# Substitutions in a nanobody modelled against Cas2

The target is the CRISPR-associated endoribonuclease Cas2 from Aquificota.

Target sequence: MKYVVAYDISETPVRVKVSRLLSRYGFRIQLSVFYLPDISEAEVDALYRNIKKLVNPRTDRVFFYPIQQVDIFEGYPFESPEVLLL

Starting nanobody, numbered sequentially along the chain: QVQLVESGGGLVQAGGSLRLSCAASGLISSNDTLGWFRQAPGKEREFVAAILPGGRLAYADSVKGRFTISRDNSKNTQYLQMNSLKPEDTAVYYCAAQVDDDDDDDGVTVYWGQGTQVTVSS

The two are predicted to dock like this:
């Protein structure tokens, strides 16, 4: 299954810990957005419960978006194709 | 600073195999993400495969069962073994490393290789 997880977390220690958990299952595509390209329902449920324990619901937001695919991924510029080493 | 250099691309017949290599010239740790992306002419760059922190492997649905990502830490090199190649796999393949910085939330630096062309003829 594929998910995008987007968050807005106020406290830096909590935000870092959440990003570490998400990095086990995916990679960052924006500052506070992770793409989880290959995760099971059981793993998503466990991840959700673990993140929920860390965040402050009064100040923090975390959204899990089930998706079919990521068609457009532009994390960084492709500015130097002329610097090819091949 | 990390530099990534891809090799192993070329022209191959459909059903054939290629092995791509990506040599790194800097520190890559178990907390970093390694991966491959590809871009076909006229299309956006798409995810192919990754090695996530802790050793978990992830693949795009279109390559599952045909492609295998691996790494050799002693050579600081990652590989993409591509089997049962199809014309639809024709693209420039980019290796990537997402290097995590423990000091802050936005301390992730992404390094890209220059790309290696893979062409699969029918």
């Amino acid at each position: 299954m594929k998910y995008v997880v987007a968050y807005d977390i106020s406290e830096t220690p909590v935000r870092v810990k959440v990003s570490r958990l998400l990095s086990r299952y995916g990679f960052r595509i924006q500052l506070s957005v992770f793409y989880l390209p290959d995760i099971s329902e059981a793993e998503v449920d466990a991840l959700y419960r673990n993140i929920k324990k860390l965040v402050n619901p009064r100040t923090d937001r975390v959204f899990f978006y089930p998706i079919q695919q990521v068609d457009i991924f532009e994390g960084y510029p492709f500015e130097s194709p002329e610097v090819l080493l091949l | 600073q990390v530099q990534l250099v891809e090799s192993g691309g070329g022209l191959v017949q459909a059903g054939g195999s290629l092995r791509l290599s990506c040599a790194a010239s800097g520190l890559i740790s178990s907390n970093d993400t390694l991966g491959w992306f590809r871009q076909a002419p006229g299309k956006e760059r798409e995810f192919v495969a990754a090695i996530l922190p802790g050793g978990r492997l992830a693949y795009a649905d279109s390559v599952k069962g045909r492609f295998t990502i691996s790494r050799d830490n002693s050579k600081n090199t990652q590989y993409l073994q591509m089997n049962s190649l199809k014309p639809e796999d024709t693209a420039v393949y980019y290796c990537a490393a997402q290097v995590d910085d423990d000091d802050d939330d936005d301390g992730v630096t992404v390094y890209w290789g220059q790309g290696t062309q893979v062409t699969v003829s029918s």

All structures and binding effects described here are computed predictions, and however plausible, none has been measured.

1. Thr33→Ala in CDR1 and Gln98→Phe in CDR3 are together predicted to leave binding about the same. Ala33 rests against the target's Phe27, which threonine only grazed. Phe98 meets target Phe27 and Ile29 but cannot keep glutamine's hydrogen bond to the Arg28 backbone. Gains and losses may cancel, and the starting design stays.

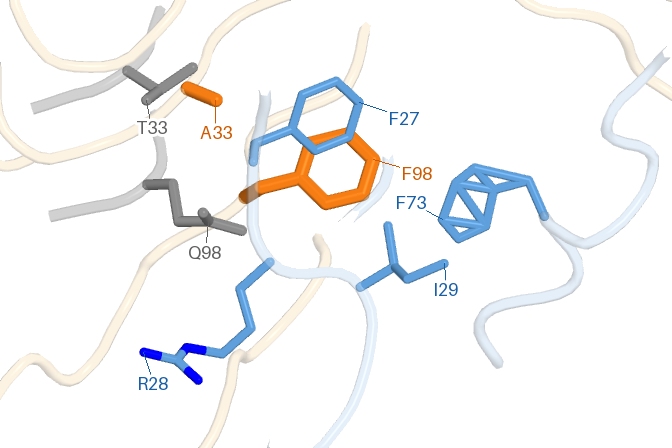
Thr33→Ala and Gln98→Phe near target Phe27, Arg28 and Ile29, with old side chains gray, new ones orange and target residues blue. Dashes in these pictures mark polar contacts in a single prediction; some don't hold up in repeat predictions, and the text doesn't count them.

2. Asp105→Thr in CDR3 makes little difference to predicted binding and is not kept. The aspartate forms a salt bridge with the target's Arg15, while threonine finds no lasting partner. That bridge seems to contribute little, as is common when charges can be solvated by water instead.

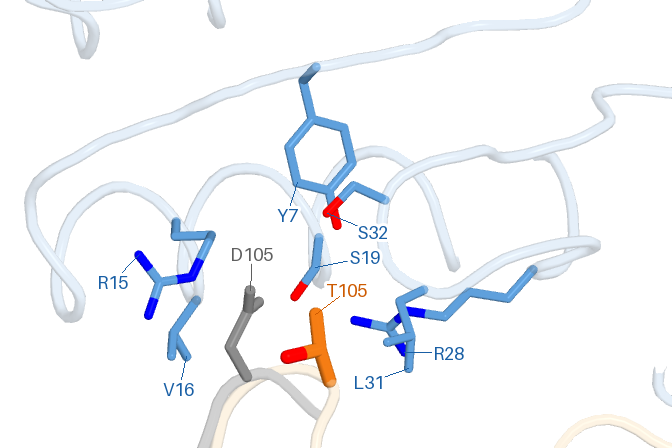
Asp105→Thr with target Arg15, Val16 and Ser19.

3. With Val108→Ile in CDR3, the complex is predicted to be about as stable as before. Both side chains lie against the target's Arg28, and the extra carbon reaches nothing new. Valine stays.

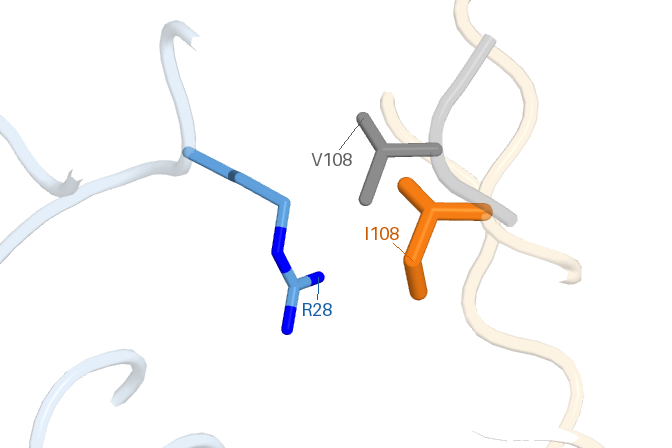
Val108→Ile beside target Arg28.

4. Asp106→Ser in CDR3 has no clear effect on predicted binding and is set aside. Either residue only brushes the target's Leu31. The neighboring binder residue Asp105 gains hydrogen bonds to target Tyr7 and Ser19, while binder Leu52 loses touch with target Arg24, for no net benefit.

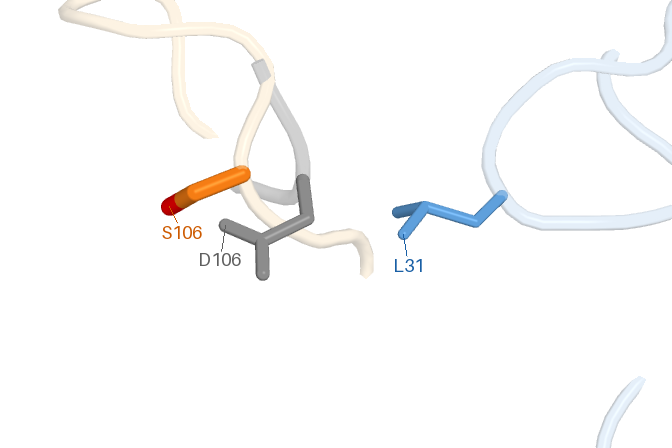
Asp106→Ser beside target Leu31.

5. Val110→Tyr in CDR3 is predicted to neither boost nor diminish binding. Valine makes no consistent contact, and the much larger tyrosine merely skims the target's Arg28, so the added bulk appears to go unused. The starting design remains in place.

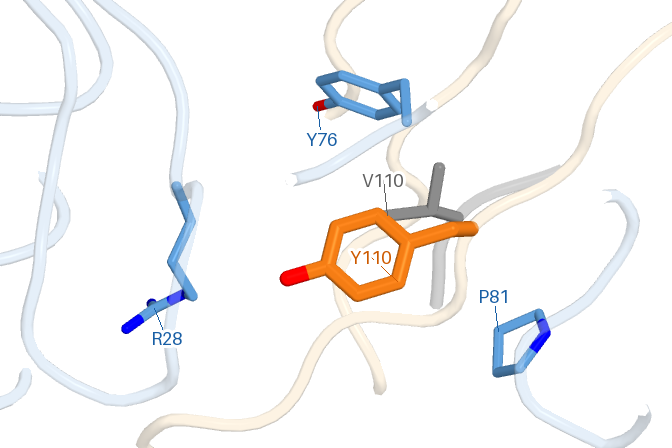
Val110→Tyr with target Arg28, Tyr76 and Pro81.

6. Leu52→Phe in CDR2 is predicted to stabilize the complex. Leucine covers the target's Arg24, Tyr25 and Gly26, and phenylalanine keeps these while extending to Phe27 and Pro37. Binder Thr33 and Ala50 also settle against target Phe27, and binder Ala58 against target Asp38, although binder Pro53 leaves target Ser23. A broad, flat ring probably fills this largely nonpolar patch more completely. This mutant becomes the best design so far.

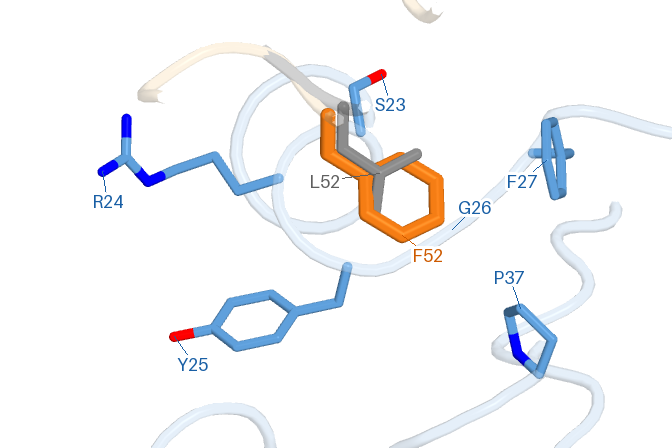
Leu52→Phe with target Arg24, Tyr25, Gly26, Phe27 and Pro37.

7. Combining Ala50→Val in CDR2 with Val108→Lys is predicted to destabilize the complex severely. The binder shifts, and Val50 lacks alanine's contact with the target's Phe27. Lys108 hydrogen-bonds to target Ser23 but puts a positive charge near Arg28, where valine sat comfortably. A backbone hydrogen bond from binder Tyr59 to target Asp38 also disappears. Crowding, repulsion or both could be responsible, and neither substitution is kept.

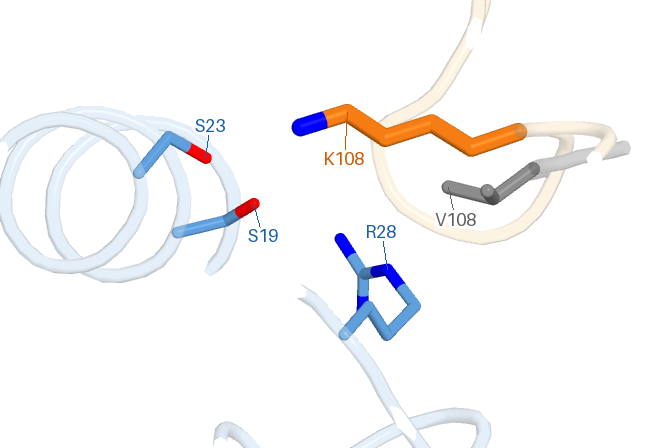
Val108→Lys with target Ser19, Ser23 and Arg28.

8. Phe52→Ile is predicted to diminish binding. Isoleucine retains the target's Tyr25 and Pro37 but gives up Arg24, Gly26 and Phe27. As the binder moves, its Phe47 also slips off target Phe27, and its Arg56 off target Tyr25. A shorter, branched side chain apparently cannot span the patch, so phenylalanine stays.

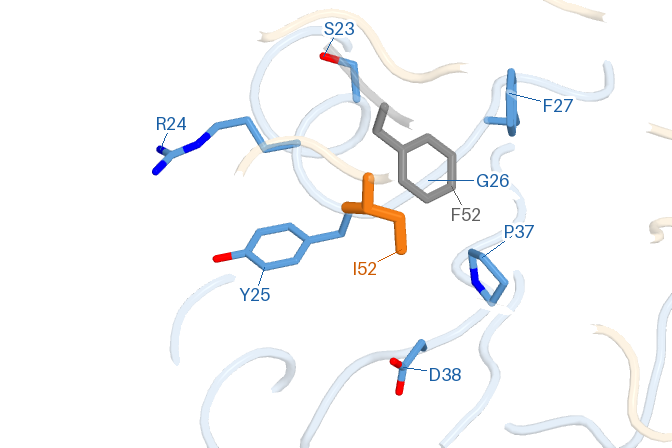
Phe52→Ile with target Arg24, Tyr25, Gly26, Phe27 and Pro37.

9. Val110→Leu is predicted to boost binding. With a shift in the binder's position, leucine reaches the target's Phe27, where valine had no regular partner. It probably helps by covering more of that hydrophobic ring, which the tyrosine tried here did not do. The best design so far now carries Phe52 and Leu110.

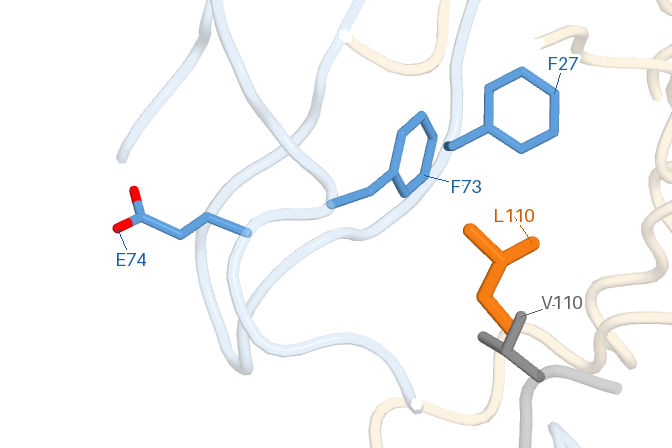
Val110→Leu with target Phe27, Phe73 and Glu74.

10. Predicted binding is essentially unchanged by Val108→Ala. Valine now lies against the target's Arg28 and Gln30, whereas alanine only grazes Arg28, and binder Asp105 picks up target Val16. Since isoleucine was also neutral, the exact size of this nonpolar side chain seems unimportant. Valine is retained.

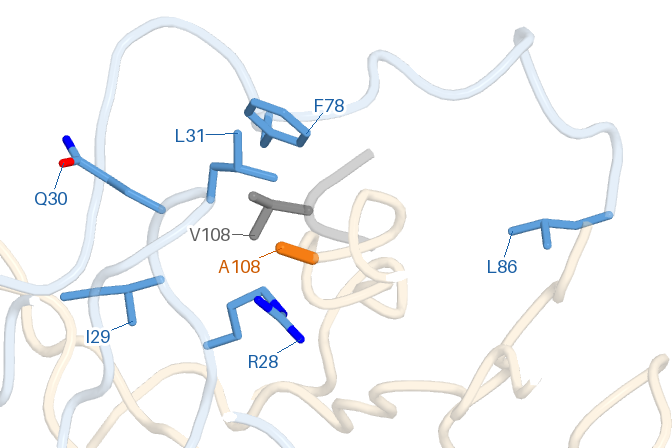
Val108→Ala with target Arg28 and Gln30.

11. Phe52→Met is predicted to destabilize the complex and is dropped. Methionine touches the target's Arg24, Tyr25 and Gly26, as the original leucine did, but misses Phe27 and Pro37. Leucine, isoleucine and methionine each cover only part of the patch, which suggests that the ring's breadth matters beyond hydrophobicity alone.

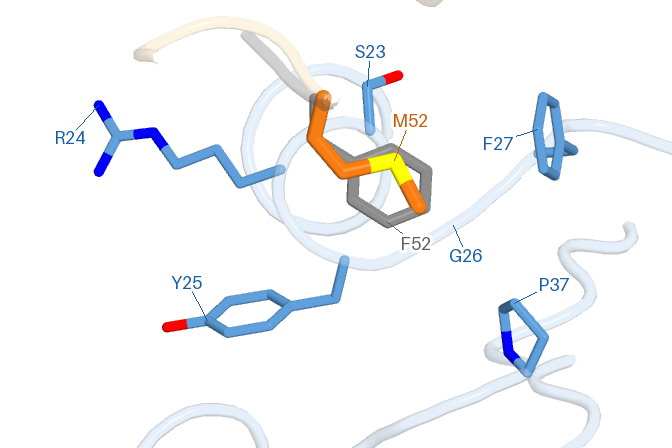
Phe52→Met with target Arg24, Tyr25, Gly26, Phe27 and Pro37.

12. Tyr111→Val in CDR3 leaves the predicted stability of the complex much as it was. Tyrosine makes only glancing contact with the target's last residue, Leu86, and valine makes none that persists. The binder shifts, parting its Gln98 from target Phe27 and its Val108 from target Arg28, at no evident cost. The substitution is not adopted.

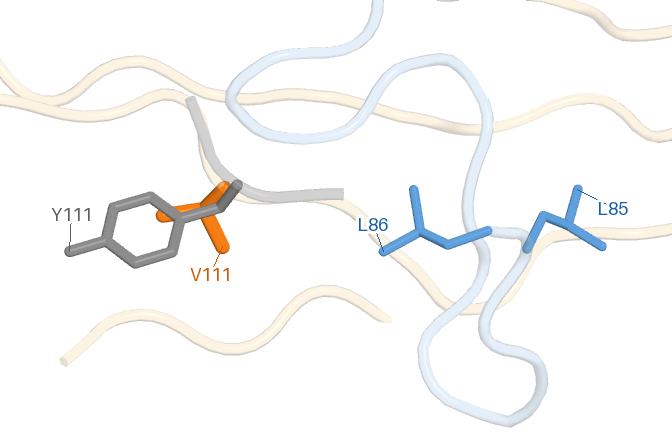
Tyr111→Val near target Leu85 and Leu86.

13. For Thr33→Leu, the prediction is diminished binding. Both residues rest on the target's Phe27, so the contacts do not explain the loss. One possibility is that leucine is too bulky for a spot where several binder side chains converge. Threonine stays.

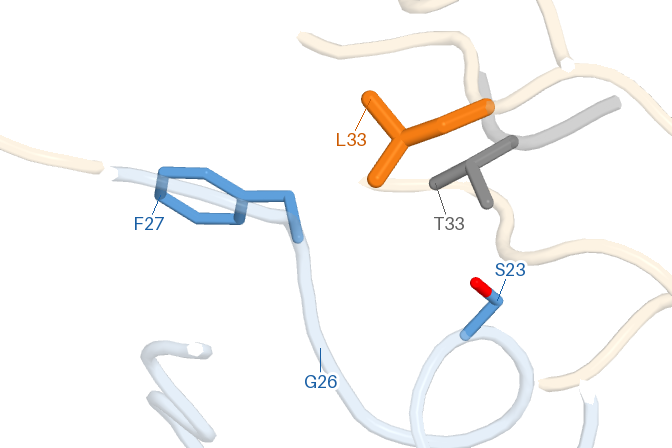
Thr33→Leu with target Ser23, Gly26 and Phe27.

14. Asp105→His and Leu110→Pro are jointly predicted to stabilize the complex. Asp105 by now only brushes the target's Leu31, and histidine has no stable partner. Proline gives up leucine's contact with target Phe27 and lightly touches Glu74. The binder repositions, bringing its Asp106 against target Val16 and loosening its Gln98 from target Arg28. These contacts offer no clear reason for the gain. Proline may stiffen CDR3, or removing a charge may ease repulsion within the loop's run of aspartates, but neither substitution can be credited alone. Both join Phe52 in the best design so far.

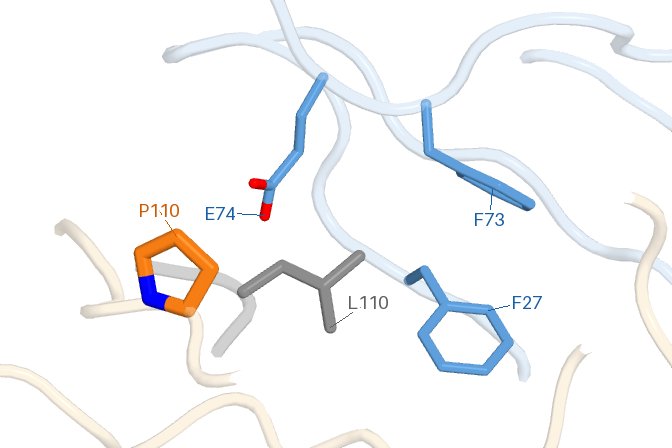
Leu110→Pro with target Phe27, Phe73 and Glu74.

15. Thr33→Pro is predicted to diminish binding sharply and is discarded. Proline keeps the contact with the target's Phe27 and adds Ser23, so lost contacts are not the explanation. With its constrained backbone and no amide hydrogen, it may distort the end of CDR1.

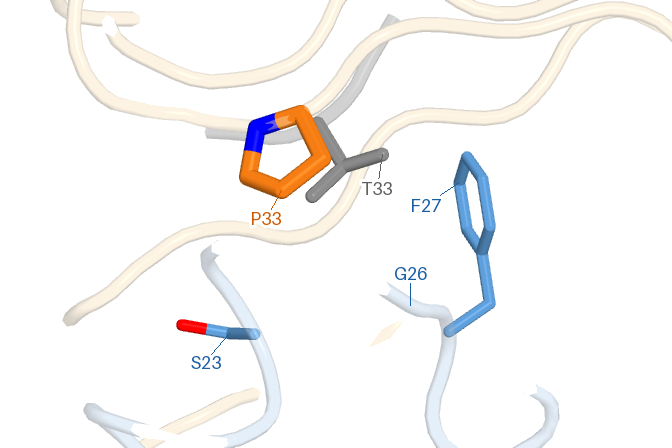
Thr33→Pro with target Ser23, Gly26 and Phe27.

16. Gly54→Lys in CDR2, paired with Pro110→Leu, is predicted to destabilize the complex. Neither glycine nor lysine engages the target. Leu110 regains target Phe27, and binder Thr33 and Gln98 form new hydrogen bonds to the target's backbone, while binder Asp106 loses target Val16. The cost could come from losing glycine's flexibility in the CDR2 turn, proline's rigidity in CDR3, or both. Gly54 and Pro110 stay.

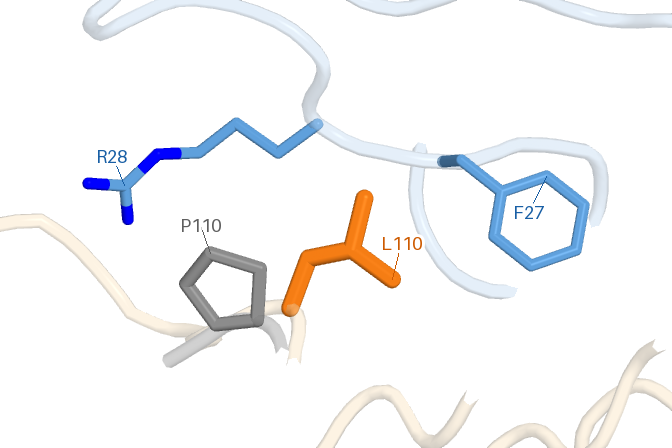
Pro110→Leu near target Phe27 and Arg28, with the old binder laid onto the new pose.

17. Arg56→Trp in CDR2 is predicted to destabilize the complex greatly. Arginine lies along the target's Tyr25, hydrogen-bonds to the Asp38 backbone and forms a salt bridge with Glu43. Tryptophan still touches Tyr25 and Glu43 but makes neither polar interaction, which probably explains the loss. A salt bridge gained between binder Asp61 and target Lys2 does not compensate, and arginine is kept.

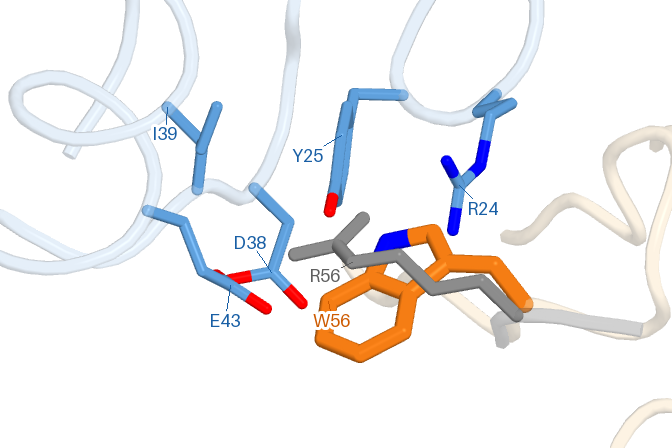
Arg56→Trp with target Tyr25, Asp38 and Glu43.

The best design overall is mutant 14, which differs from the start by Leu52→Phe, Asp105→His and Val110→Pro. It is predicted to bind far better than the starting nanobody, with moderate confidence in the modelled interface.

Final sequence: QVQLVESGGGLVQAGGSLRLSCAASGLISSNDTLGWFRQAPGKEREFVAAIFPGGRLAYADSVKGRFTISRDNSKNTQYLQMNSLKPEDTAVYYCAAQVDDDDDHDGVTPYWGQGTQVTVSS

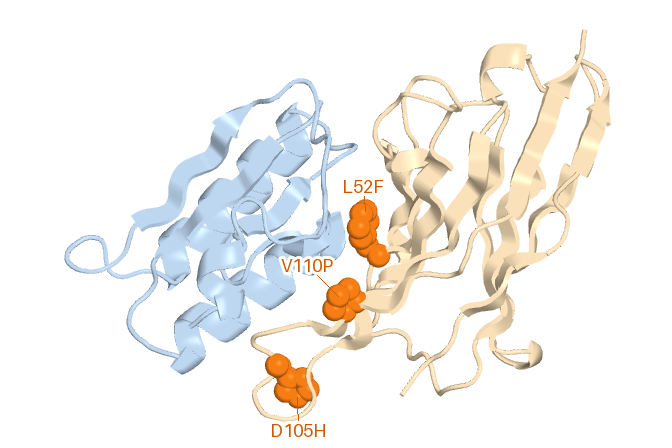
The final complex, with the target pale blue, the binder pale orange and side chains that differ from the start as orange spheres.

The predictions favor a binder that closely covers the target's surface from Arg24 to Phe27, together with Pro37. An aromatic ring at binder position 52 does this best, while binder Thr33, Phe37, Phe47, Ala50 and Gln98 surround target Phe27. Beside this patch, the target's acidic edge favors positive, hydrogen-bonding partners. Binder Arg56 engages target Glu43 and the Asp38 backbone, supported by binder Tyr59 and Lys64 at Asp38.

CDR3 appears more tolerant. Nonpolar side chains of several sizes suit position 108, next to target Arg28, and the starting salt bridge from binder Asp105 is dispensable. Leucine is favored over valine at position 110, and proline with His105 is favored further still.

The predictions argue against aliphatic replacements for Phe52, leucine or proline at position 33, and trading the charge of Arg56 for aromatic bulk. Val50 with Lys108, and Lys54 with a return to Leu110, are also disfavored, though only as pairs.